# Editing an antibody Fv against RNA polymerase subunit sigma

The target was RNA polymerase subunit sigma from Betaproteobacteria: MRDRIEPPAPSAAAARDADICALLAAGDLTMAFDLLMRRYERHLHHLCLALLRRPELASEATQDALVRIWRALPSYNTALGAPSTWMYAITRNRCLSLLAKPDLRVESLSDEDVAFQAEQLSNPSETDNTADSQQVLQQLIGQLPDAQQQCLRLFYFEERQVAEVALMLGQPENTVKTHLHRARANLKHQLQQHGLADPALWLGH

The starting Fv, with its heavy chain (HC) and light chain (LC) each numbered sequentially: VH: EVQLQESGPSLVKPSQTLSLTCSVTGDSVSSGFWSWIRKFPGNKLEYMGYIIGSGSTNYHPSLKSRISITRDTSKNQYYLQLNSVTTEDTATYYCASGPFDVWGAGTTVTVSS VL: DIVLTQSPATLSVTPGDSVSLSCRASQSIDSDLHWYQQKSHESPRLLIKYASTRESGIPSRFSGSGSGTDFTLSINSVETEDFGMYFCQQDDTATFTFGGGTKLEIK

Structure prediction before any mutation:
Amino acid sequence: MRDRIEPPAPSAAAARDADICALLAAGDLTMAFDLLMRRYERHLHHLCLALLRRPELASEATQDALVRIWRALPSYNTALGAPSTWMYAITRNRCLSLLAKPDLRVESLSDEDVAFQAEQLSNPSETDNTADSQQVLQQLIGQLPDAQQQCLRLFYFEERQVAEVALMLGQPENTVKTHLHRARANLKHQLQQHGLADPALWLGH
Amino acid sequence: EVQLQESGPSLVKPSQTLSLTCSVTGDSVSSGFWSWIRKFPGNKLEYMGYIIGSGSTNYHPSLKSRISITRDTSKNQYYLQLNSVTTEDTATYYCASGPFDVWGAGTTVTVSS
Amino acid sequence: DIVLTQSPATLSVTPGDSVSLSCRASQSIDSDLHWYQQKSHESPRLLIKYASTRESGIPSRFSGSGSGTDFTLSINSVETEDFGMYFCQQDDTATFTFGGGTKLEIK
Repeated sequence: MRDRIEPPAPSAAAARDADICALLAAGDLTMAFDLLMRRYERHLHHLCLALLRRPELASEATQDALVRIWRALPSYNTALGAPSTWMYAITRNRCLSLLAKPDLRVESLSDEDVAFQAEQLSNPSETDNTADSQQVLQQLIGQLPDAQQQCLRLFYFEERQVAEVALMLGQPENTVKTHLHRARANLKHQLQQHGLADPALWLGH
Repeated sequence: EVQLQESGPSLVKPSQTLSLTCSVTGDSVSSGFWSWIRKFPGNKLEYMGYIIGSGSTNYHPSLKSRISITRDTSKNQYYLQLNSVTTEDTATYYCASGPFDVWGAGTTVTVSS
Repeated sequence: DIVLTQSPATLSVTPGDSVSLSCRASQSIDSDLHWYQQKSHESPRLLIKYASTRESGIPSRFSGSGSGTDFTLSINSVETEDFGMYFCQQDDTATFTFGGGTKLEIK
């Protein structure tokens, strides 16, 4: 027992969710749900918009996901990952179920339009001059293939570990790593065409 | 344990606004999931809408133009407002925690001139 | 809207009988179907969630099965307390719908 490998440091998601975990352990499910929704509901909507490419479908999927998260809270346990990670997986599964329906295969938003709408959901009330550079980055990210875009947003902006991203998106870890590699290469190419620095400098990795 | 009780008028005239109150004990309306459902004569159940702790709401599309769900955390109550009622809105109205874990006793509302 | 059709509308049985109640969806709802019981002068009570998962405190004589469009609630050895209305409800979409109900009554 003395020769155990030292456990890795908790992810930023685990630290952010620590208060929610405490509420769940105390059986305070309604407060845990409230904290999850206040902290993450807009992020769930962004995920749904990125996957579904239609605002009305994204709204529907987000609301459906809220109900499923509520119903599943009593059965949450730490083996399922951080509460927010588990919640994203539920939300993704609802979005995929909607995409499987044939009557929903109608005109969808372009990658640029998804990035624009996602940006408006994120920080519409605060503006400064650095927002122009961040808007270009967000538009370029929105033009990436869906899998690359989602892996990049979760890993770099939400600071999720690869294992968490894999759980959240329903992909193997090696697939997540491949998507991150390709996303970074594609962004580097696009940023250079706009005269901007290496994406590693923008993403802090 | 969560308990819910509906209150409000038993008779409303057509074109008026139906206003109902759900009083909650055993939990706080400032967090969690709070719904309204109604049961028509003939035992047909219809989901109406919900409000959650963040203040976000969802409404059945057929009601969206005339329904509002709000809350008062100091009184631990949440409310249903249904505008422009007709005789087709005659029903027993239930409040419920979640969709649809614990239900109130229900209150019967008749819409009649 | 997803229409849920329950059959039969009324089921007359003697205590001790085993019964099956049917709920059919107008389109596939995977396993996103839930069953409620409403006894006379009582509020509805959740029995089964997600087609087959019994809610805490529900007797083991209640069981649910099915997926896609066809769902069944089974009651093994009906007890006198089981008489009342049974409703199915789907949440495959955010516009939740209920079935018309099956009345379980004493023969």

Every effect described here rests on how a structure prediction model scored the interface, so structures and outcomes alike were computed, not measured.

## CDR-H2, CDR-H1 and their neighbors

Round 1 tried HC S54T in CDR-H2, which was predicted to be neutral. The serine had made a hydrogen bond to target E41. Threonine kept that bond and, with its extra methyl group, also rested against target M37 and R38. Meanwhile, HC S31 lost touch with target M31. The gain and loss may have offset each other, and the starting design remained the running best.

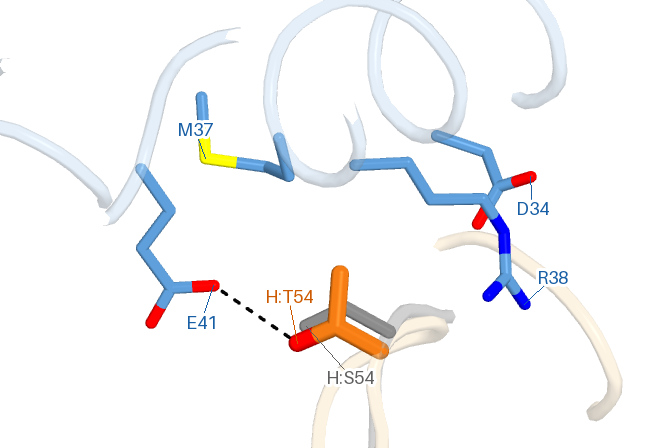
HC S54T beside target D34, M37, R38 and E41, with the old side chain in gray, the new one in orange and the target's residues in blue. Throughout, dashed lines are the polar contacts of just the one model drawn; the discussion ignores those that don't recur across predictions.

In round 2, HC D27T in CDR-H1 made predicted affinity far lower. The aspartate had lain against target T30 and formed a hydrogen bond with it. With threonine there, the model could not place the antibody with confidence. Threonine can form hydrogen bonds too, but its neutral, branched side chain may have been a poor substitute for the carboxylate. The edit was dropped.

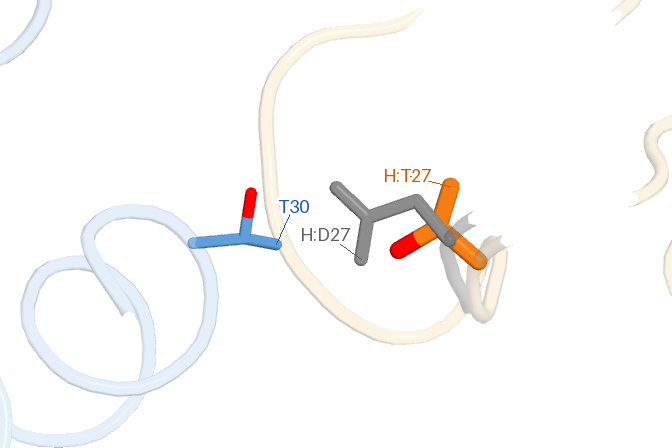
HC D27T next to target T30.

Round 3 combined HC G32I in CDR-H1 with LC F96I in CDR-L3. The pair was predicted to be very harmful and was discarded. HC G32 had only grazed target T30, F33 and W70, while LC F96 had leaned on target V67. No reliable binding geometry emerged for the variant. Isoleucine may have crowded the glycine's space or failed to replace the broad phenylalanine ring, but this round could not separate the two.

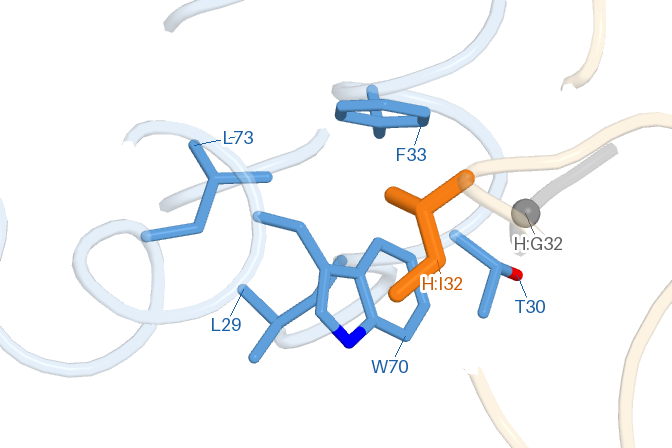
HC G32I overlaid on the earlier design's pose, among target L29, T30, F33, W70 and L73.

## Along CDR-L3

Round 4 tried LC D92Y, and predicted affinity was far higher. The aspartate had formed salt bridges with target R94 and K101, plus a backbone hydrogen bond to R94. Tyrosine gave these up for a backbone hydrogen bond to target R68.

Contacts shifted elsewhere too. HC S54 met target R38, LC A94 met target Q63, and HC G98 gained a backbone hydrogen bond to target W70. HC S31 stopped packing against target M31 and D34, as did HC P99 against target V67. This suggested that the whole antibody had settled a little differently, in a way worth more than the salt bridges. The variant became the running best.

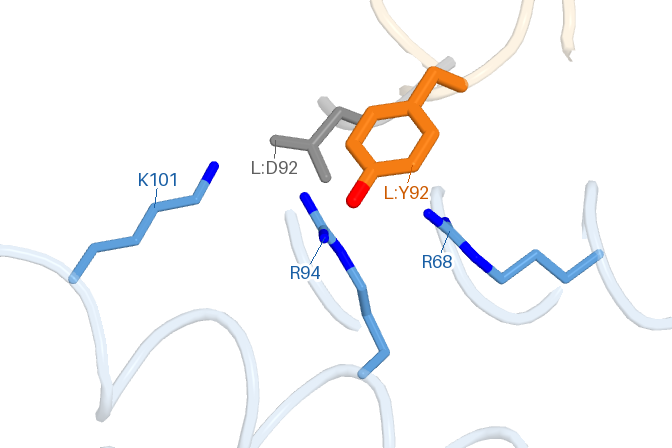
LC D92Y with target R68, R94 and K101.

Round 5 paired HC S30T in CDR-H1 with LC T95L in CDR-L3, giving a design that was less likely to bind, by the model. HC residue 30 only brushed target D34 and R38 in either form, and LC residue 95 had no lasting contact before or after. HC P99 came to rest on target R71, while HC G98 lost its backbone bond to target W70. Any cost was probably indirect, and the pair was not kept.

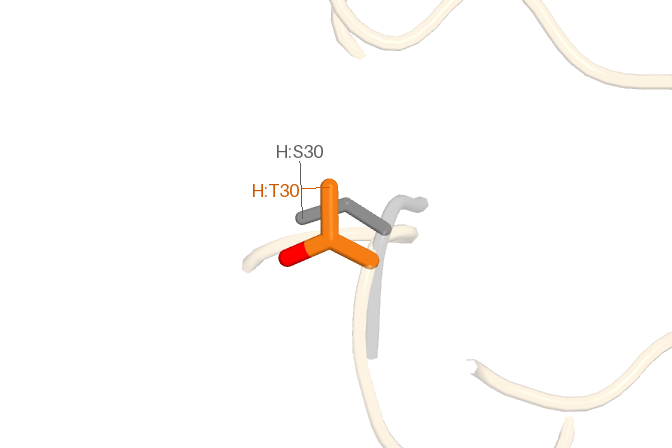
HC S30T, with no target residue close enough to be drawn.

LC A94F, in round 6, was predicted to be strongly deleterious. The alanine had sat against target Q63 and made a backbone hydrogen bond to target D64, whereas the phenylalanine variant had no dependable placement. A backbone that approaches the target so closely may leave room for a methyl group but not for an aromatic ring. Alanine stayed.

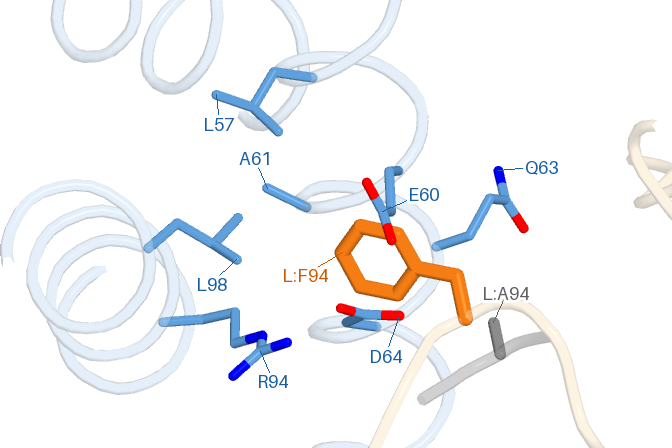
LC A94F superimposed on the earlier design's pose, near target residues including E60, Q63, D64 and R94.

## CDR-H3 and the patch around target V67 and W70

Round 7 tested HC S30T/P99L, which was predicted to be beneficial. In CDR-H3, the proline had hardly reached target R71, but leucine lay across target V67, W70 and R71. In CDR-H1, the new threonine made a backbone hydrogen bond to target R38. LC D91 also gained contact with target V67, although HC I52 left target F33 and HC G98 lost its bond to target W70.

Covering a nonpolar patch with leucine was a plausible source of the gain, but neither edit was tested alone. Both entered the running best.

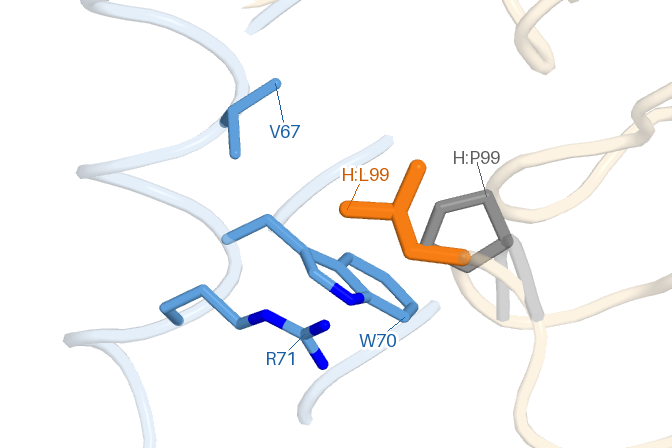
HC P99L with target V67, W70 and R71.

With HC F33M/I52V in round 8, predicted affinity was much lower. The ring of HC F33, in CDR-H1, had spanned target F33, V67 and W70, and methionine no longer reached V67. In CDR-H2, shortening isoleucine to valine traded target M37 for target F33. HC S31 lost a hydrogen bond to target D34, while HC L99 gained a backbone bond to target R71. Both edits preserved nonpolar character, so shape seemed to matter as well. Neither was retained.

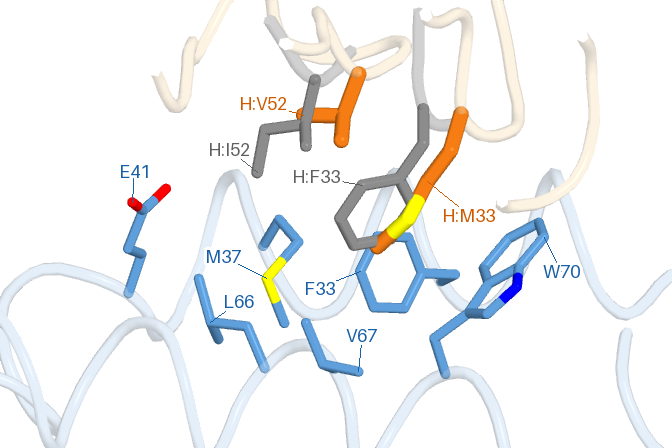
HC F33M/I52V among target F33, M37, E41, L66, V67 and W70.

Round 9 brought HC L99M together with LC A51T in CDR-L2, a combination predicted to be harmful. Where leucine had covered target V67, W70 and R71, methionine held only W70, and LC D91 also slipped off target V67. LC residue 51 made no stable contact in either form. The thinner packing offered a likely explanation, though an indirect effect of the LC edit could not be excluded. The running best stood.

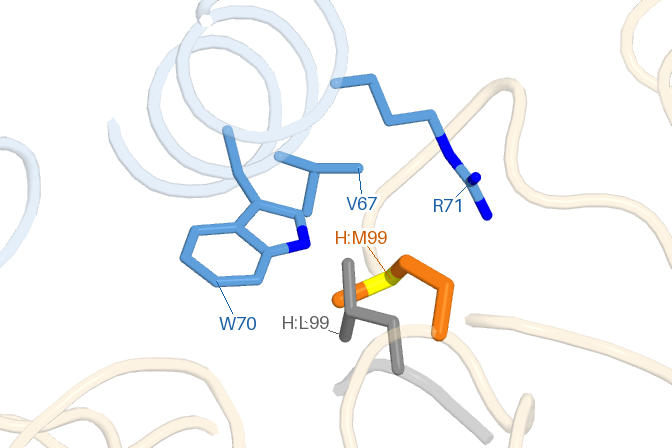
HC L99M with target V67, W70 and R71.

## CDR-H2 and CDR-L2

Round 10 joined HC S54T to LC Y50R, and the result was more likely to bind, by the model. Threonine again kept the hydrogen bond to target E41 and added packing against target M37 and R38. In CDR-L2, the tyrosine had rested on target R71, but arginine found no steady partner. HC I52 eased away from target M37, and a close approach between like charges, HC R71 and target R38, disappeared.

Relief of that repulsion may have helped. HC S54T alone had been neutral in the starting design, so the gain could have come from LC Y50R, from the pairing or from the changed background. Both edits were carried into the running best.

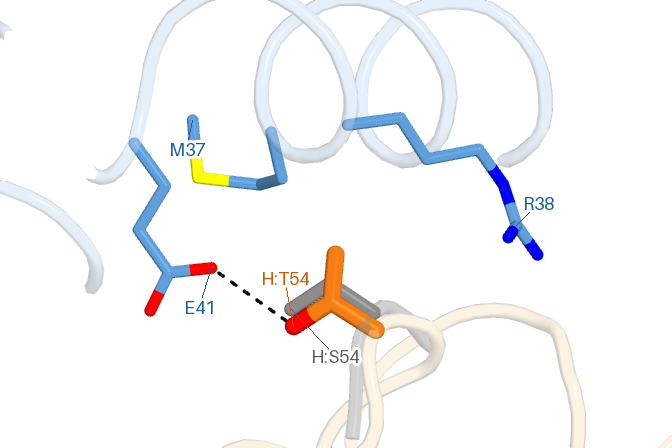
HC S54T with target M37, R38 and E41.

Round 11 tried HC I52D, which was predicted to be highly deleterious and was set aside. By now the isoleucine only skimmed target M37, E41 and L66, yet its replacement left the model unsure how the proteins fitted together. Aspartate would have put a negative charge near target E41 and beside nonpolar side chains, probably an unfavorable setting on both counts.

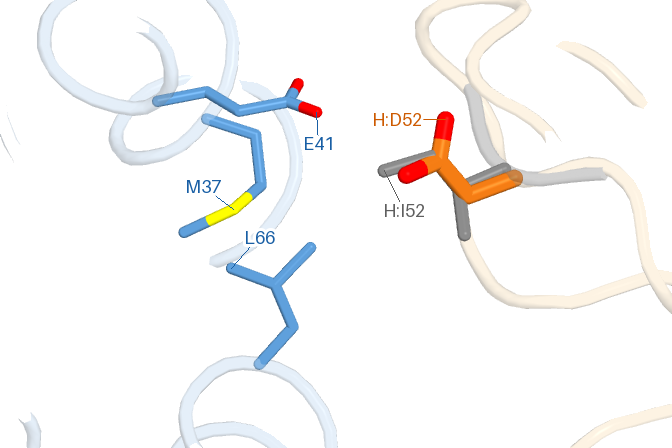
HC I52D overlaid on the earlier design's pose, with target M37, E41 and L66.

HC I52A/G53A followed in round 12, and predicted affinity was far lower. Both original residues had touched the target only lightly. HC A52 now packed against target M37 and HC A53 against target D34, while LC A94 gained packing with target D64 and HC N58 lost target Q63. These contacts did not readily explain so large a drop. Losing isoleucine's bulk or glycine's backbone freedom may have disturbed CDR-H2, and the pair was dropped.

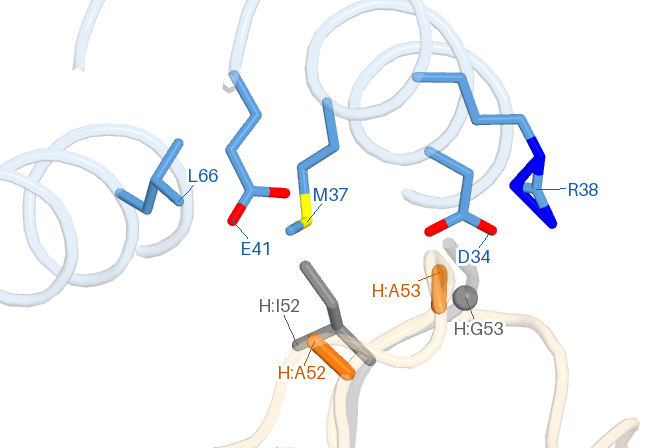
HC I52A/G53A among target D34, M37, R38, E41 and L66.

## The loops facing target V67 to R71

In round 13, HC F33E was predicted to be severely harmful. The phenylalanine had nestled against target F33, V67 and W70, and with glutamate the model found no convincing complex. Burying a carboxylate on that nonpolar surface would mean stripping away its water with little in return. As in round 8, the result was consistent with a preference for the aromatic ring, which stayed.

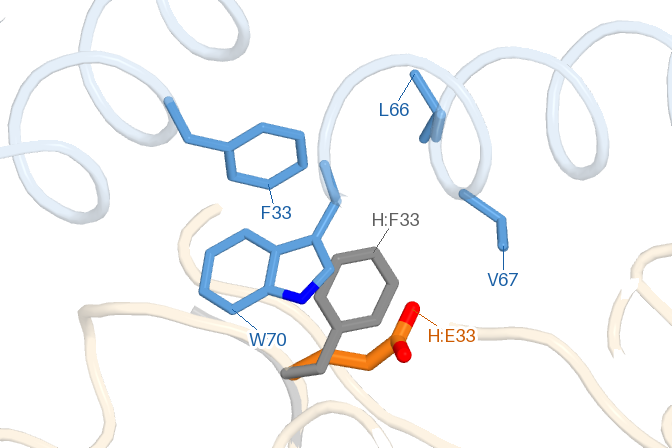
HC F33E placed on the earlier design's pose, with target F33, L66, V67 and W70.

Round 14 tested LC Y92K, which was predicted to be harmless. The tyrosine's backbone hydrogen bond to target R68 was lost, and lysine brought a positive charge close to target R68 and R94. Those contacts alone would have suggested a penalty. Since such different residues performed alike, the gain in round 4 may have owed more to removing aspartate than to adding a ring. The running best kept tyrosine.

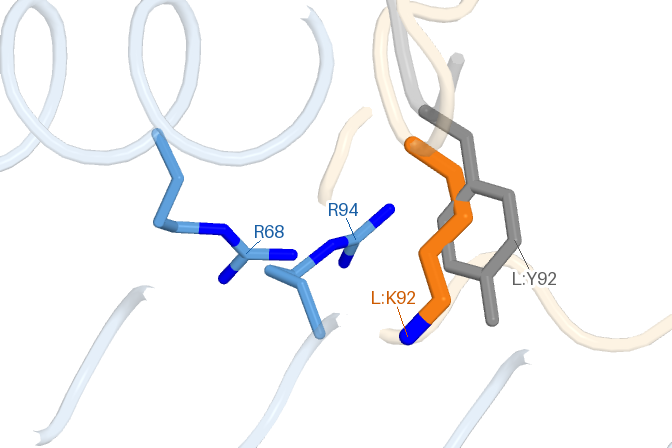
LC Y92K with target R68 and R94.

HC N58T/L99R, in round 15, made the design far less likely to bind, by the model. The CDR-H2 asparagine had touched target Q63, and the leucine had covered target V67, W70 and R71, with a backbone hydrogen bond to R71. The variant could not be positioned reliably. Arginine on a nonpolar patch beside another arginine was a reasonable suspect, but the threonine may also have contributed. Both edits were discarded.

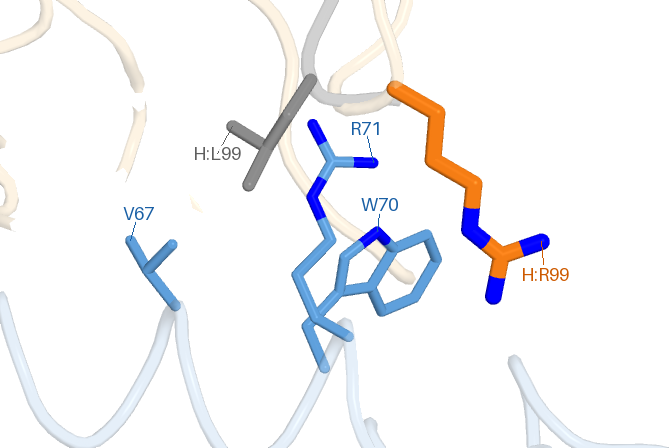
HC L99R superimposed on the earlier design's pose, with target V67, W70 and R71.

Round 16 tried HC G32D in CDR-H1, and it was predicted to be strongly deleterious. The glycine had been making a backbone hydrogen bond to target D34, and the variant yielded no trustworthy arrangement. Repulsion from target D34 was possible, but lack of room would also fit the isoleucine variant of round 3. Glycine was retained.

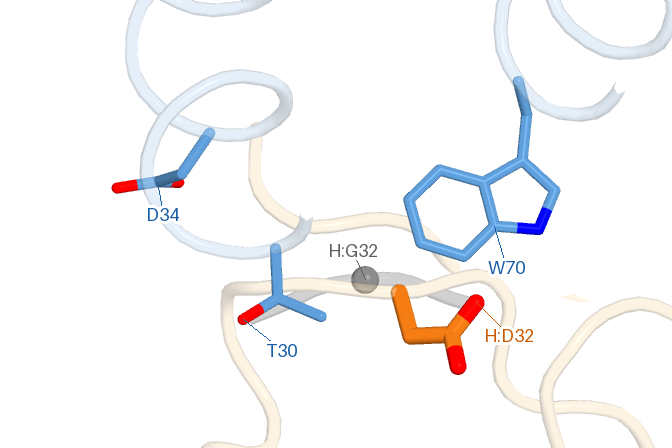
HC G32D with target T30, D34 and W70.

In round 17, LC D91N in CDR-L3 left predicted affinity about the same. The aspartate had touched target V67 and formed a salt bridge with target R71. Asparagine instead lay against that arginine and formed a hydrogen bond with it. Target R71 also lost its salt bridge to HC D101 and gained one, along with packing, from LC D32. This exchange of partners may have made up for the missing charge. The running best did not change.

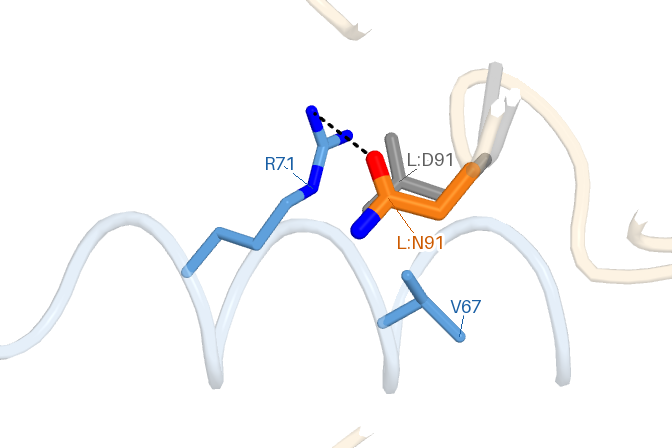
LC D91N with target V67 and R71.

## The whole interface

The best design overall came from round 10. It carried HC S30T/S54T/P99L and LC Y50R/D92Y, its interface was modelled with confidence, and its predicted affinity was far higher than that of the start.

Its sequence: VH: EVQLQESGPSLVKPSQTLSLTCSVTGDSVTSGFWSWIRKFPGNKLEYMGYIIGTGSTNYHPSLKSRISITRDTSKNQYYLQLNSVTTEDTATYYCASGLFDVWGAGTTVTVSS VL: DIVLTQSPATLSVTPGDSVSLSCRASQSIDSDLHWYQQKSHESPRLLIKRASTRESGIPSRFSGSGSGTDFTLSINSVETEDFGMYFCQQDYTATFTFGGGTKLEIK

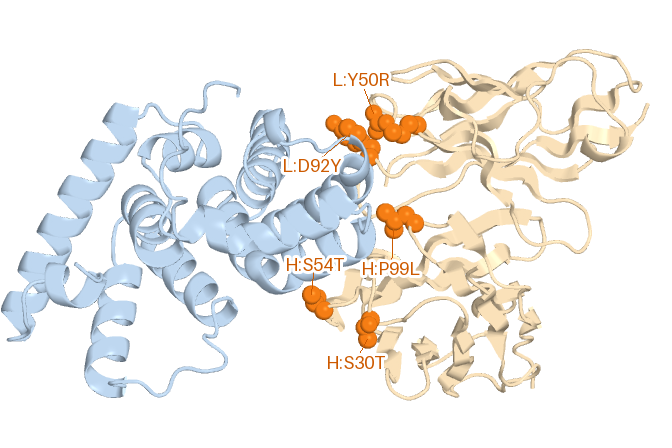
The final complex, with the target in pale blue, the binder in pale orange and the side chains that differ from the start as orange spheres.

The predictions favored well-fitted nonpolar cover for target F33, V67 and W70, supplied by phenylalanine at HC 33 and LC 96 and leucine at HC 99. Around that core, they favored small hydroxyl side chains: HC S31 for target D34, and HC T54 and S56 for target E41. HC Y50, HC N58 and LC A94 engaged target Q63. Target R71 was served by nearby acidic residues, though LC 91 could be either aspartate or asparagine. At LC 92, tyrosine or lysine appeared preferable to aspartate, despite the aspartate's salt bridges.

The predictions also favored keeping glycine at HC 32, alanine at LC 94, isoleucine at HC 52 and, at least in the starting design, aspartate at HC 27. They argued against adding bulk where the backbone met the target and against placing charge on or beside the nonpolar patch. Even conservative swaps there, tested only in pairs, came with lower predicted affinity.